# Mutating a minibinder against a Clostridium YhcH/YjgK/YiaL protein

The target is a YhcH/YjgK/YiaL family protein from Clostridium, or possibly one domain of it.

Target sequence: MILDEFKNISRYTPIVKNLENALDFINASGKLSVGRYEFDGGFLMVQDGITNPIEECDFETHIQYIDVQYVLEGSEILVWADKNDLKCTTQYDEKKDAAFYEGKGTIMEAKAGMIYIMFPRDAHKACCHVDMPKRYKKYVIKLPV

The binding site is mostly strands and loops, mixing nonpolar side chains with acidic and basic ones. A helical minibinder of 69 residues sits against it.

Starting binder: RREEAFEALVAFRRASPSERRRAARRLLRALRALLPDLDDGRAFIFYSPSQVRYYQRLMRRLERIIAAQ

A model of the two together, with the target as the first chain:
């Protein structure tokens, strides 16, 4: 998994398929409303949401896509683990592109201006808070494995 | 609708025992208005799979709080 600032995201184009296309789309776009946007080689969702309590979040993994997220406003707590260190509680569902897990992981914070990249082995809880709910706005970018 | 859901979540989190049922009713109403998309295949445009699971569990818990004597 990768946690970095958006200004450094081009470092990862050699290891994330079609990331340059996503960056070109972002650079060519102005402000985007909440919704889903297609670009050559992937798609981007704009999400304006509310965090959930960390103890209520499940670890999830994805198989079809690499998950690239860019926090534009607010913040969220992330929890990361290698999925092989967790107990699978829900088998992979192709429609959701998700499997679910339980266990312990490394707690981090993604603030506005930060990006994170989750590969298929990266189990994560996203959109979490420790104490009180928070608002966030972010891009969720899906790129083929 | 997201503004009301946010305010209702904060109110529910802060509610005293005597306010809890009223705060739960407000939150459940706000979530029902926000989440008609949960039964639509488009839910994953707006919410992660984990968020959908959380909101479904939260709504069931709120229903139990409201129904309890």
């Amino acid at each position: 998994m990768i946690l970095d600032e958006f200004k450094n995201i081009s470092r990862y184009t050699p290891i994330v398929k079609n990331l340059e296309n996503a960056l070109d789309f972002i650079n060519a776009s102005g402000k985007l409303s909440v919704g889903r946007y297609e670009f050559d080689g992937g798609f981007l969702m704009v999400q304006d949401g509310i965090t959930n309590p960390i103890e209520e979040c499940d670890f999830e993994t994805h198989i079809q896509y690499i998950d690239v997220q860019y926090v534009l406003e607010g913040s969220e707590i992330l929890v990361w683990a290698d999925k092989n260190d967790l107990k699978c509680t829900t088998q992979y569902d192709e429609k959701k592109d998700a499997a679910f897990y339980e266990g312990k992981g490394t707690i981090m914070e993604a603030k506005a201006g930060m990006i994170y990249i989750m590969f298929p082995r990266d189990a994560h809880k996203a959109c979490c808070h420790v104490d009180m709910p928070k608002r966030y706005k972010k891009y969720v970018i899906k790129l083929p494995v | 609708r997201r503004e009301e859901a946010f305010e209702a979540l904060v109110a529910f989190r802060r509610a005293s025992p005597s306010e809890r049922r009223r705060a739960a009713r407000r939150l459940l109403r706000a979530l029902r208005a926000l989440l008609p998309d949960l039964d639509d295949g488009r839910a994953f445009i707006f919410y992660s799979p984990s968020q959908v699971r959380y909101y479904q569990r939260l709504m069931r818990r709120l229903e139990r709080i409201i129904a309890a004597q």

Binder helix 1 lies along target I50 and D131 to R135. Helix 3 meets target V34 to R36, Q47 and K96, while helix 4 reaches the acidic E56, D58 and E60.

Every structure and outcome here is a computed prediction, untested by experiment. Each round mutates the reference, meaning the best binder so far, and is compared with it.

## Round 1

Problem: Binder L9 rests against target I50 and P133, and binder F46 against V34. Do L9→A and F46→D improve predicted binding?

Solution: No, they are roughly neutral, and the reference stays. A9 keeps only P133. D46 leaves V34 but makes a backbone hydrogen bond to target Q47, while binder I45 loses its own bond to Q47 and its packing. New contacts may offset the losses.

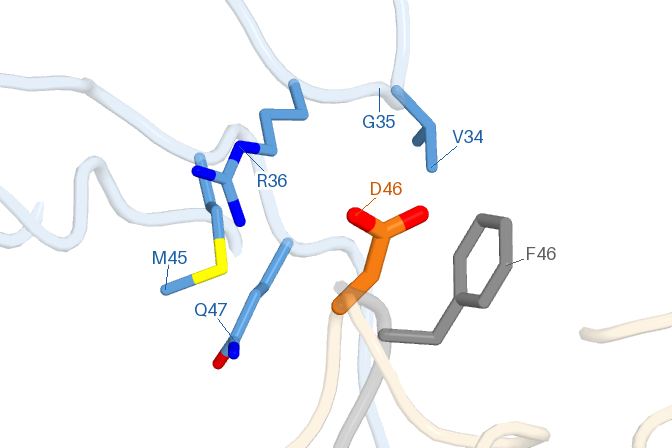
F46→D near target V34, G35, R36, M45 and Q47, with the old side chain gray, the new one orange and target residues blue. The close-ups each come from a single predicted structure, whose polar contacts are dashed; a bond that most other predictions lack is treated as absent in the text.

## Round 2

Problem: Binder F44 lies against target K96, and Y54 against N52, P53 and E56. Binder R57 bonds to the E56 backbone and pairs with D58. What would you expect F44→A, Y54→F and R57→E to do to binding?

Solution: Probably weaken it, so the reference stays. A44 only grazes target M45 and Q47, F54 keeps the same neighbors, and E57 has no lasting contact. Placing a negative charge beside two target acids is a plausible cause, though the mutations are not separated.

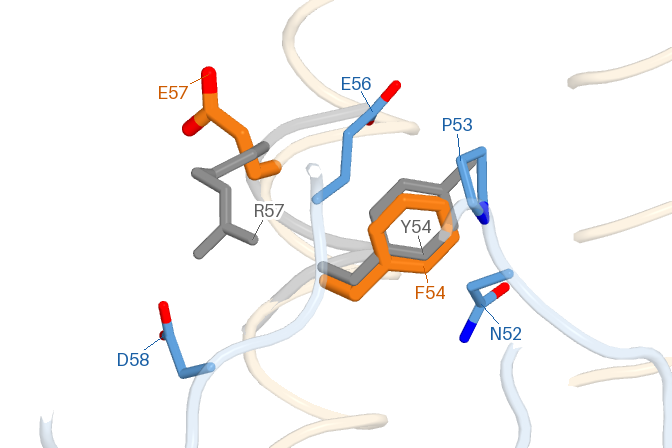
Y54→F and R57→E beside target N52, P53, E56 and D58.

## Round 3

Problem: Binder R2 touches target D48 and bonds to its backbone. Binder R13 bonds to the D131 backbone and leans on M132. Do R2→M and R13→K favor or disfavor predicted binding?

Solution: They favor it, and this becomes the reference. M2 trades the hydrogen bond for packing across target D48, G49, I50 and R135. K13 keeps the old contacts and adds P133, and binder R57 gains a salt bridge to E56. Methionine may suit the nonpolar I50 and avoid a like charge near R135, but the pair shares the credit.

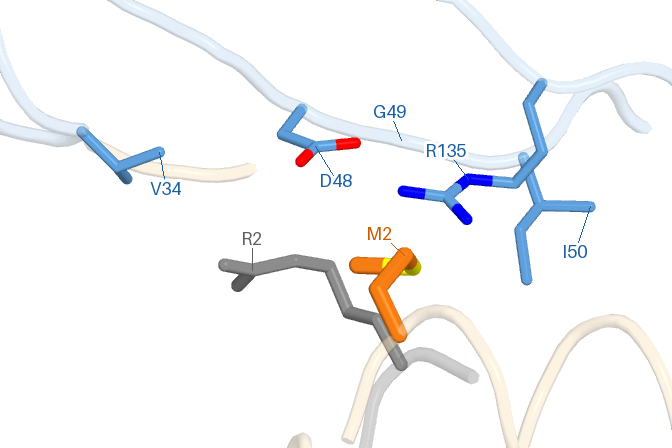
R2→M among target V34, D48, G49, I50 and R135.

## Round 4

Problem: Binder F6 spans target I50, P133, K134 and R135, and L9 touches P133. Binder I45 sits on G35 and R36, with a backbone bond to Q47. Are F6→E, L9→S and I45→M predicted to engage the target more strongly?

Solution: No, far less strongly, and they are dropped. E6 retains only target I50 and R135, S9 still touches P133, and M45 merely brushes the target. Losing both the ring's broad coverage and the isoleucine's fit probably costs more than a new bond from binder S50 to target E60 repays.

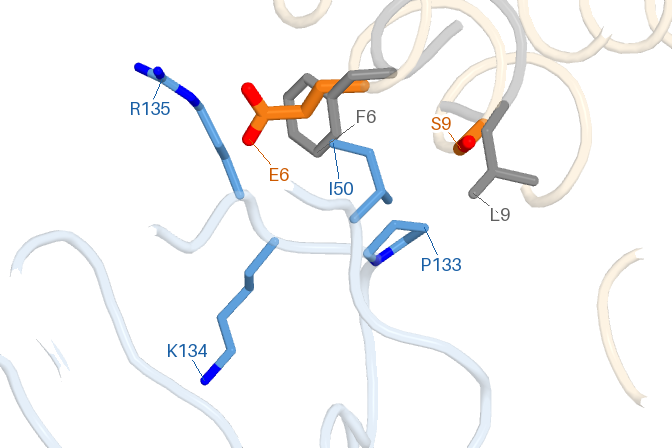
F6→E and L9→S against target I50, P133, K134 and R135.

## Round 5

Problem: Binder K13 bonds to the target D131 backbone and touches M132 and P133. Binder Q51 contacts C127 and hydrogen-bonds to Y136. Is K13→M with Q51→Y a predicted downgrade?

Solution: Yes, a downgrade, so the reference holds. M13 keeps the packing but cannot donate the hydrogen bond, and Y51 swaps both partners for target N52. Binder R14 and I45 also lose contacts. The missing polar bonds are a likely cost.

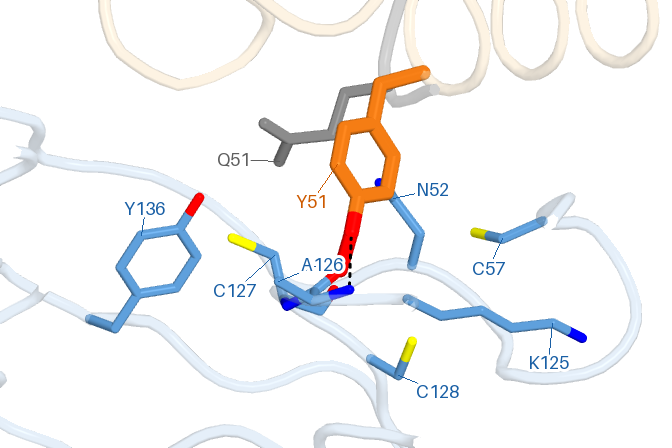
Q51→Y near target N52, C127 and Y136.

## Round 6

Problem: Binder V10 touches target M132, and binder F46 touches V34. Is the predicted effect of V10→S with F46→H beneficial, detrimental or neutral?

Solution: Detrimental, and neither is kept. S10 skims target M132 and P133, and H46 skims V34 and Q47. Two nonpolar contacts fade with nothing in return. Since F46→D was tolerated in round 1, the valine may be the larger loss.

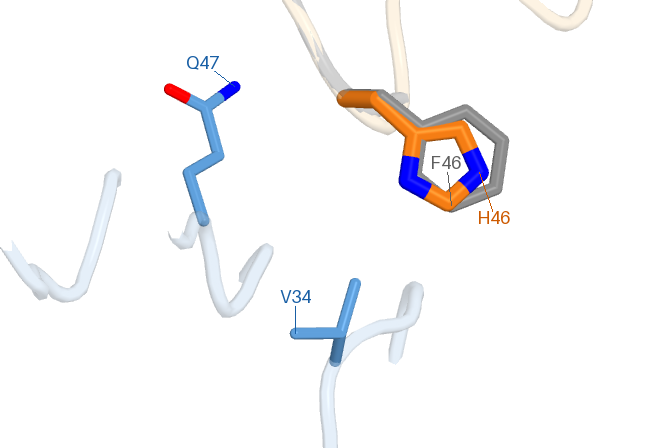
F46→H beside target V34 and Q47.

## Round 7

Problem: Binder F6 covers target I50 and P133 to R135. Binder R53 pairs with D58, bonds to T90 and lies on F100, while R61 pairs with E56. Do F6→L, R53→S and R61→Y improve predicted binding?

Solution: No, they make it much worse and are discarded. L6 reaches only target I50 and P133, S53 and Y61 hold no stable contact, and binder P49 loses A98. Stripping two salt bridges from the acidic patch while shrinking position 6 probably explains the drop.

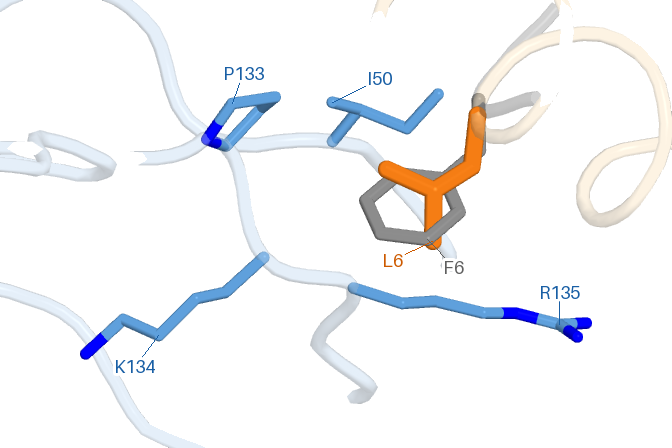
F6→L against target I50, P133, K134 and R135.

## Round 8

Problem: Binder K13 holds the target D131 backbone, M132 and P133, and binder R61 forms a salt bridge with E56. What would you expect from K13→S and R61→Q?

Solution: Probably much weaker binding, leaving the reference in place. S13 hardly reaches target M132, and Q61 finds no regular partner. Serine seems too short to reach D131, and glutamine lacks the charge to pair with E56.

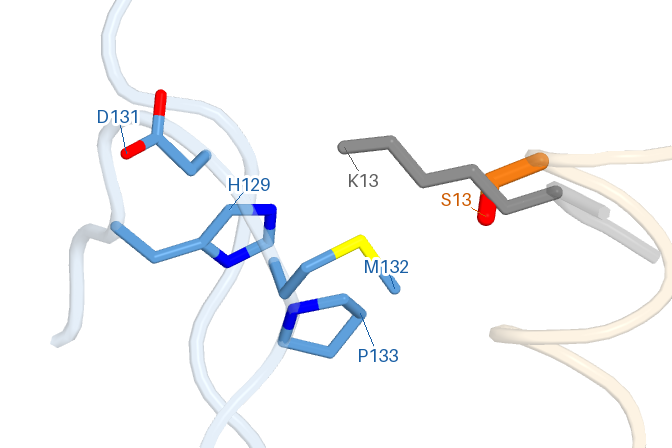
K13→S near target H129, D131, M132 and P133.

## Round 9

Problem: Binder F46 contacts target V34, and binder Y54 contacts N52, P53 and E56. Do F46→L and Y54→F favor or disfavor predicted binding?

Solution: They disfavor it and are set aside. L46 only grazes target V34 and Q47. F54 keeps its neighbors, but binder R57 loses its salt bridge to E56. The tyrosine hydroxyl may help in this polar setting, although either mutation could be responsible.

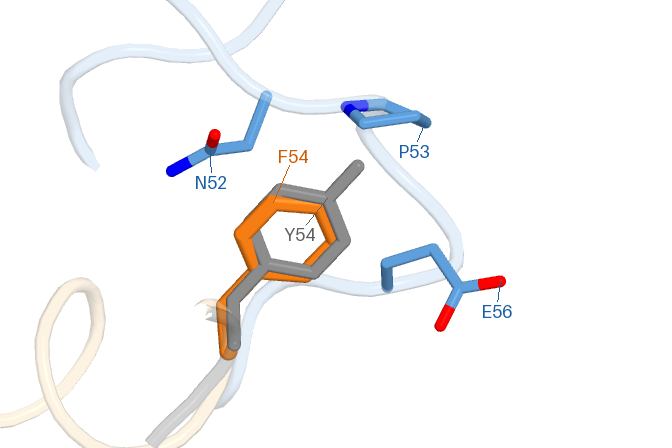
Y54→F against target N52, P53 and E56.

## Round 10

Problem: Binder R57 grips target E56 through a salt bridge and a hydrogen bond to its backbone. Is R57→Y predicted to engage the target more strongly?

Solution: No, less strongly, so R57 stays. Y57 scarcely touches target E56, and a new bond from binder Q51 to the target I50 backbone does not compensate. This lone mutation suggests that the acidic patch prefers a long, positive side chain here.

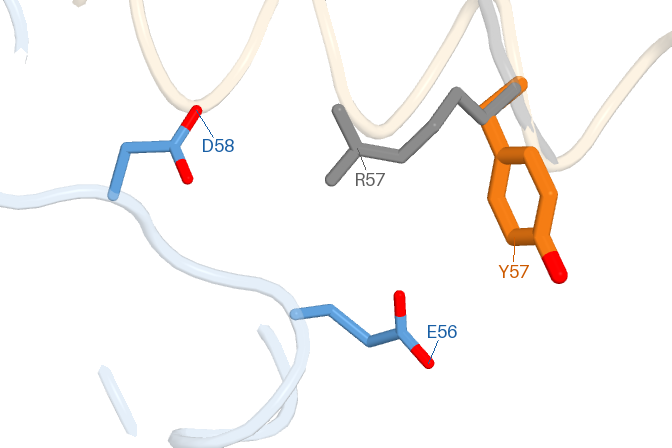
R57→Y near target E56 and D58.

## Round 11

Problem: Binder Y47, in the loop between helices 3 and 4, lightly brushes target Q47. Is Y47→F a predicted downgrade?

Solution: No, essentially a lateral move, and the reference is unchanged. F47 brushes the same residue, so the hydroxyl appears dispensable. Binder R14 leaves target M132 and binder Y55 loses a bond to the I50 backbone, with little apparent cost.

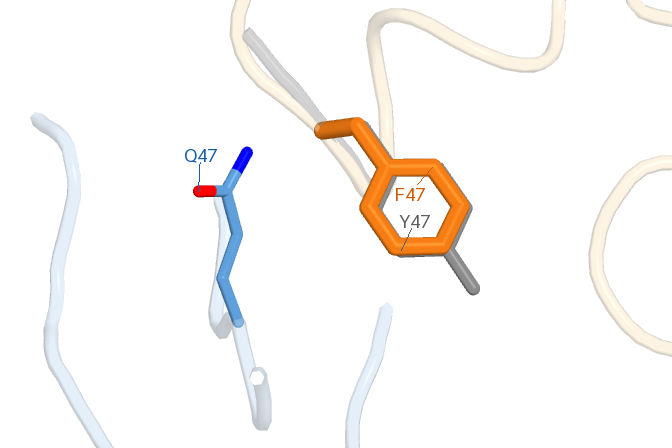
Y47→F beside target Q47.

## Round 12

Problem: Binder G41, in helix 3, makes no consistent contact with the target. Is the predicted effect of G41→L beneficial, detrimental or neutral?

Solution: Beneficial, and it becomes the reference. L41 reaches target K95, whose long carbon chain offers nonpolar surface. Leucine also suits a helix better than glycine does, so both effects may contribute. Binder V10 gains target P133 and S50 adds a bond to E60, while R57 loses its salt bridge to E56.

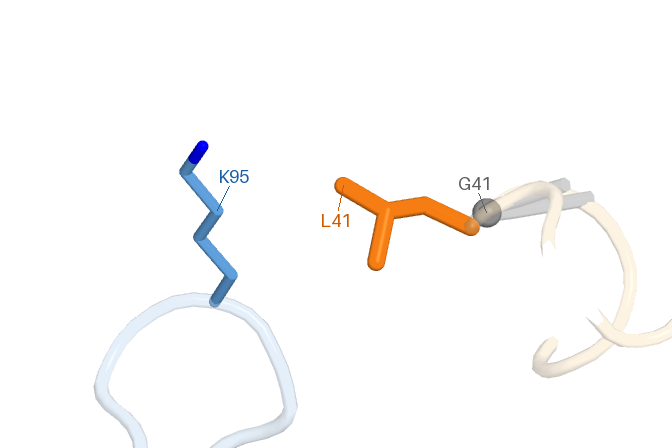
G41→L beside target K95.

## Round 13

Problem: Binder S48 grazes target E60, Q51 engages C127 and Y136, and R57 holds D58 and the E56 backbone. Do S48→Y, Q51→K and R57→Y improve predicted binding?

Solution: No, they make it far worse and are dropped. Y48 skims target Q47, Q69 and V140, K51 bonds to the I50 backbone instead, and Y57 disengages. The whole binder shifts, with L41 and F44 leaving target K95 and K96. R57→Y was already unfavorable alone, and the bulk at 48 may add to the displacement.

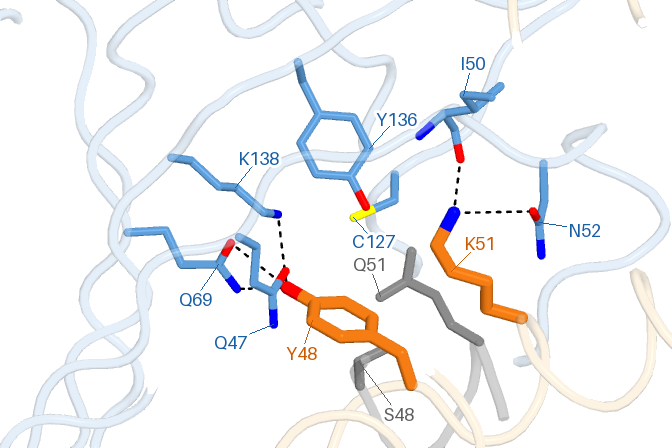
Q51→K and S48→Y among target Q47, I50, Q69, C127 and Y136.

## Round 14

Problem: Binder Y54 lies on target N52, P53 and E56, and binder R61 pairs with E56. What would you expect Y54→F and R61→M to do to binding?

Solution: Probably weaken it, so the reference stands. F54 packs as before, while M61 makes no sustained contact. The lost salt bridge is the visible cause, but every variant carrying Y54→F has also fared worse, so the hydroxyl may matter too.

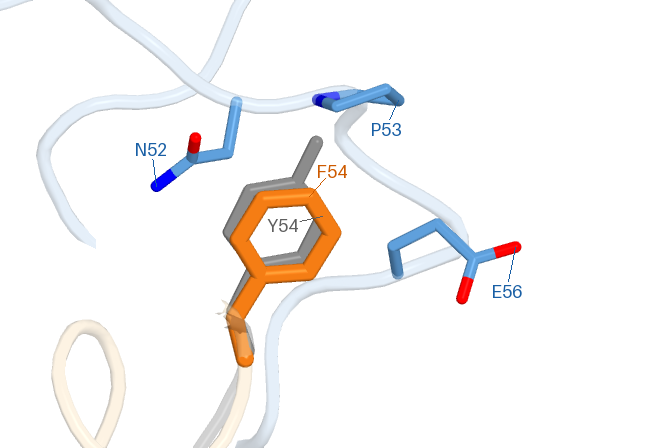
Y54→F beside target N52, P53 and E56.

## Round 15

Problem: Binder Y47 just reaches target Q47, and binder Y54 covers N52, P53 and E56. Do Y47→N and Y54→N favor or disfavor predicted binding?

Solution: They strongly disfavor it, and neither is kept. N47 touches target M45, and N54 retains only N52. Binder V10, L41 and F44 also lose packing. Asparagine probably cannot replace a ring's broad surface at 54, and the ring at 47 may support the binder's shape.

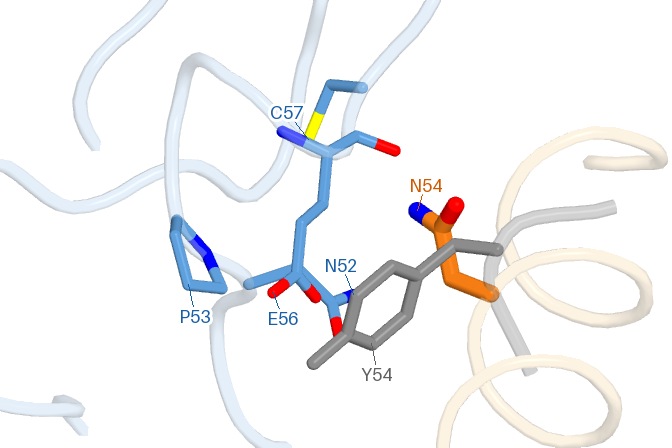
Y54→N near target N52, P53, E56 and C57.

## Round 16

Problem: Binder F44 rests on target K96, P49 on A98 and F100, and Y55 lightly on I50 and N52. Are F44→Y, P49→R and Y55→E predicted to engage the target more strongly?

Solution: No, far less strongly, and the reference remains. Y44 hardly touches target K96, R49 keeps F100 but trades A98 for a bond to T90, and E55 loses touch. Binder V10, L41 and I45 shed contacts too. Replacing the compact, rigid proline may unsettle the start of helix 4, though any of the three could contribute.

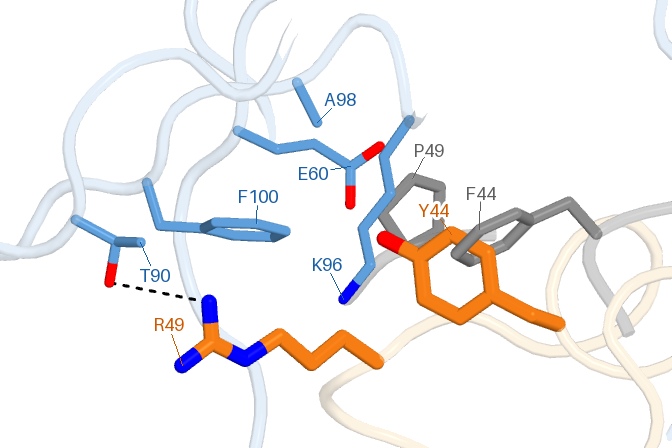
P49→R and F44→Y among target E60, T90, K96, A98 and F100.

## Round 17

Problem: Binder E63, in helix 4, has no regular target partner. Is E63→R a predicted downgrade?

Solution: No, essentially a lateral move, and it is not carried forward. R63 finds no partner either. Positive charge on this helix seems useful only where it can reach the target's acids.

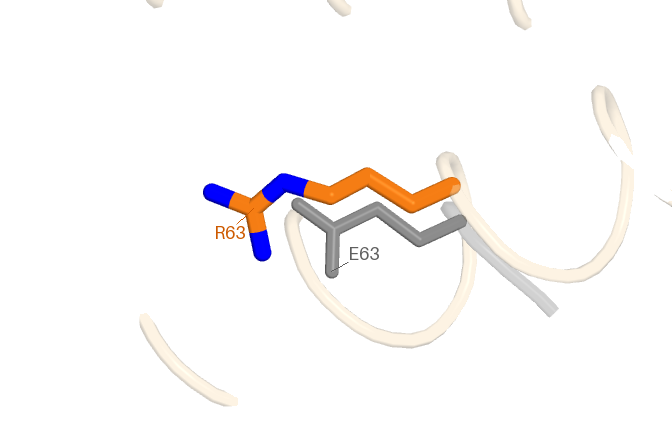
E63→R, with no target residue close enough to draw.

## Round 18

Problem: Binder L9 touches target P133, F44 touches K96, and F46 touches V34. Is the predicted effect of L9→T, F44→L and F46→Y beneficial, detrimental or neutral?

Solution: Beneficial, and this becomes the reference. All three keep their partners, and binder L41 now reaches target K96 as well as K95. The smaller L44 may make room for it, but the contacts change too little to explain the gain or credit one mutation.

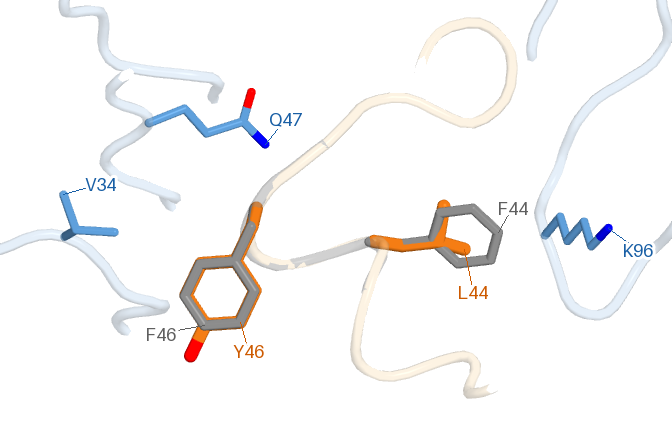
F44→L and F46→Y near target V34, Q47 and K96.

## What this target wants

The best design comes from round 18 and carries R2→M, L9→T, R13→K, G41→L, F44→L and F46→Y. It is predicted to bind far better than the start, with a confidently modelled interface.

Final binder: RMEEAFEATVAFKRASPSERRRAARRLLRALRALLPDLDDLRALIYYSPSQVRYYQRLMRRLERIIAAQ

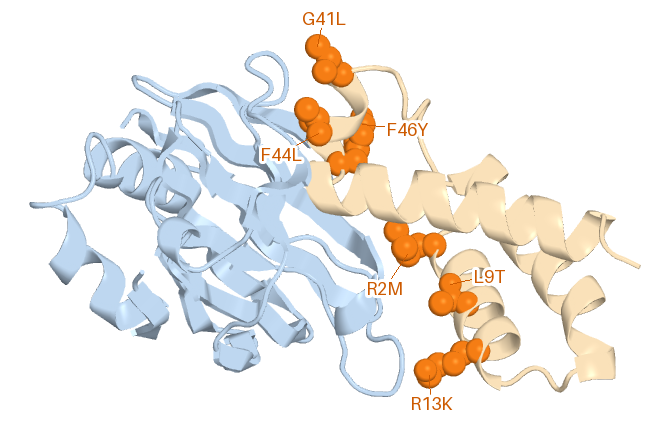
The final complex, with the target pale blue, the binder pale orange and side chains that differ from the start as orange spheres.

On binder helix 1, the predictions favor nonpolar coverage of target I50 and M132 to R135, supplied by M2, the ring of F6 and V10. Position 13 suits a long hydrogen bond donor, such as lysine, that reaches the target D131 backbone. Position 9 can be smaller than leucine.

On helix 3, they favor leucines at 41 and 44 against target K95 and K96, with I45 on G35 and R36. Binder Y46 covers target V34, though that contact appears negotiable.

On helix 4, they favor arginines at 53, 57 and 61 facing target D58 and E56. Binder P49 fits against target A98 and F100, S50 bonds to D58 and E60, Q51 bonds to Y136, and Y54 covers N52, P53 and E56.

The predictions argue against removing those arginines, shrinking the side chains at 6, 13 or 54, and putting larger residues at 48, 49 or 51. Of these cautions, only the one for R57 rests on a single mutation, and the rest are inferred from combinations.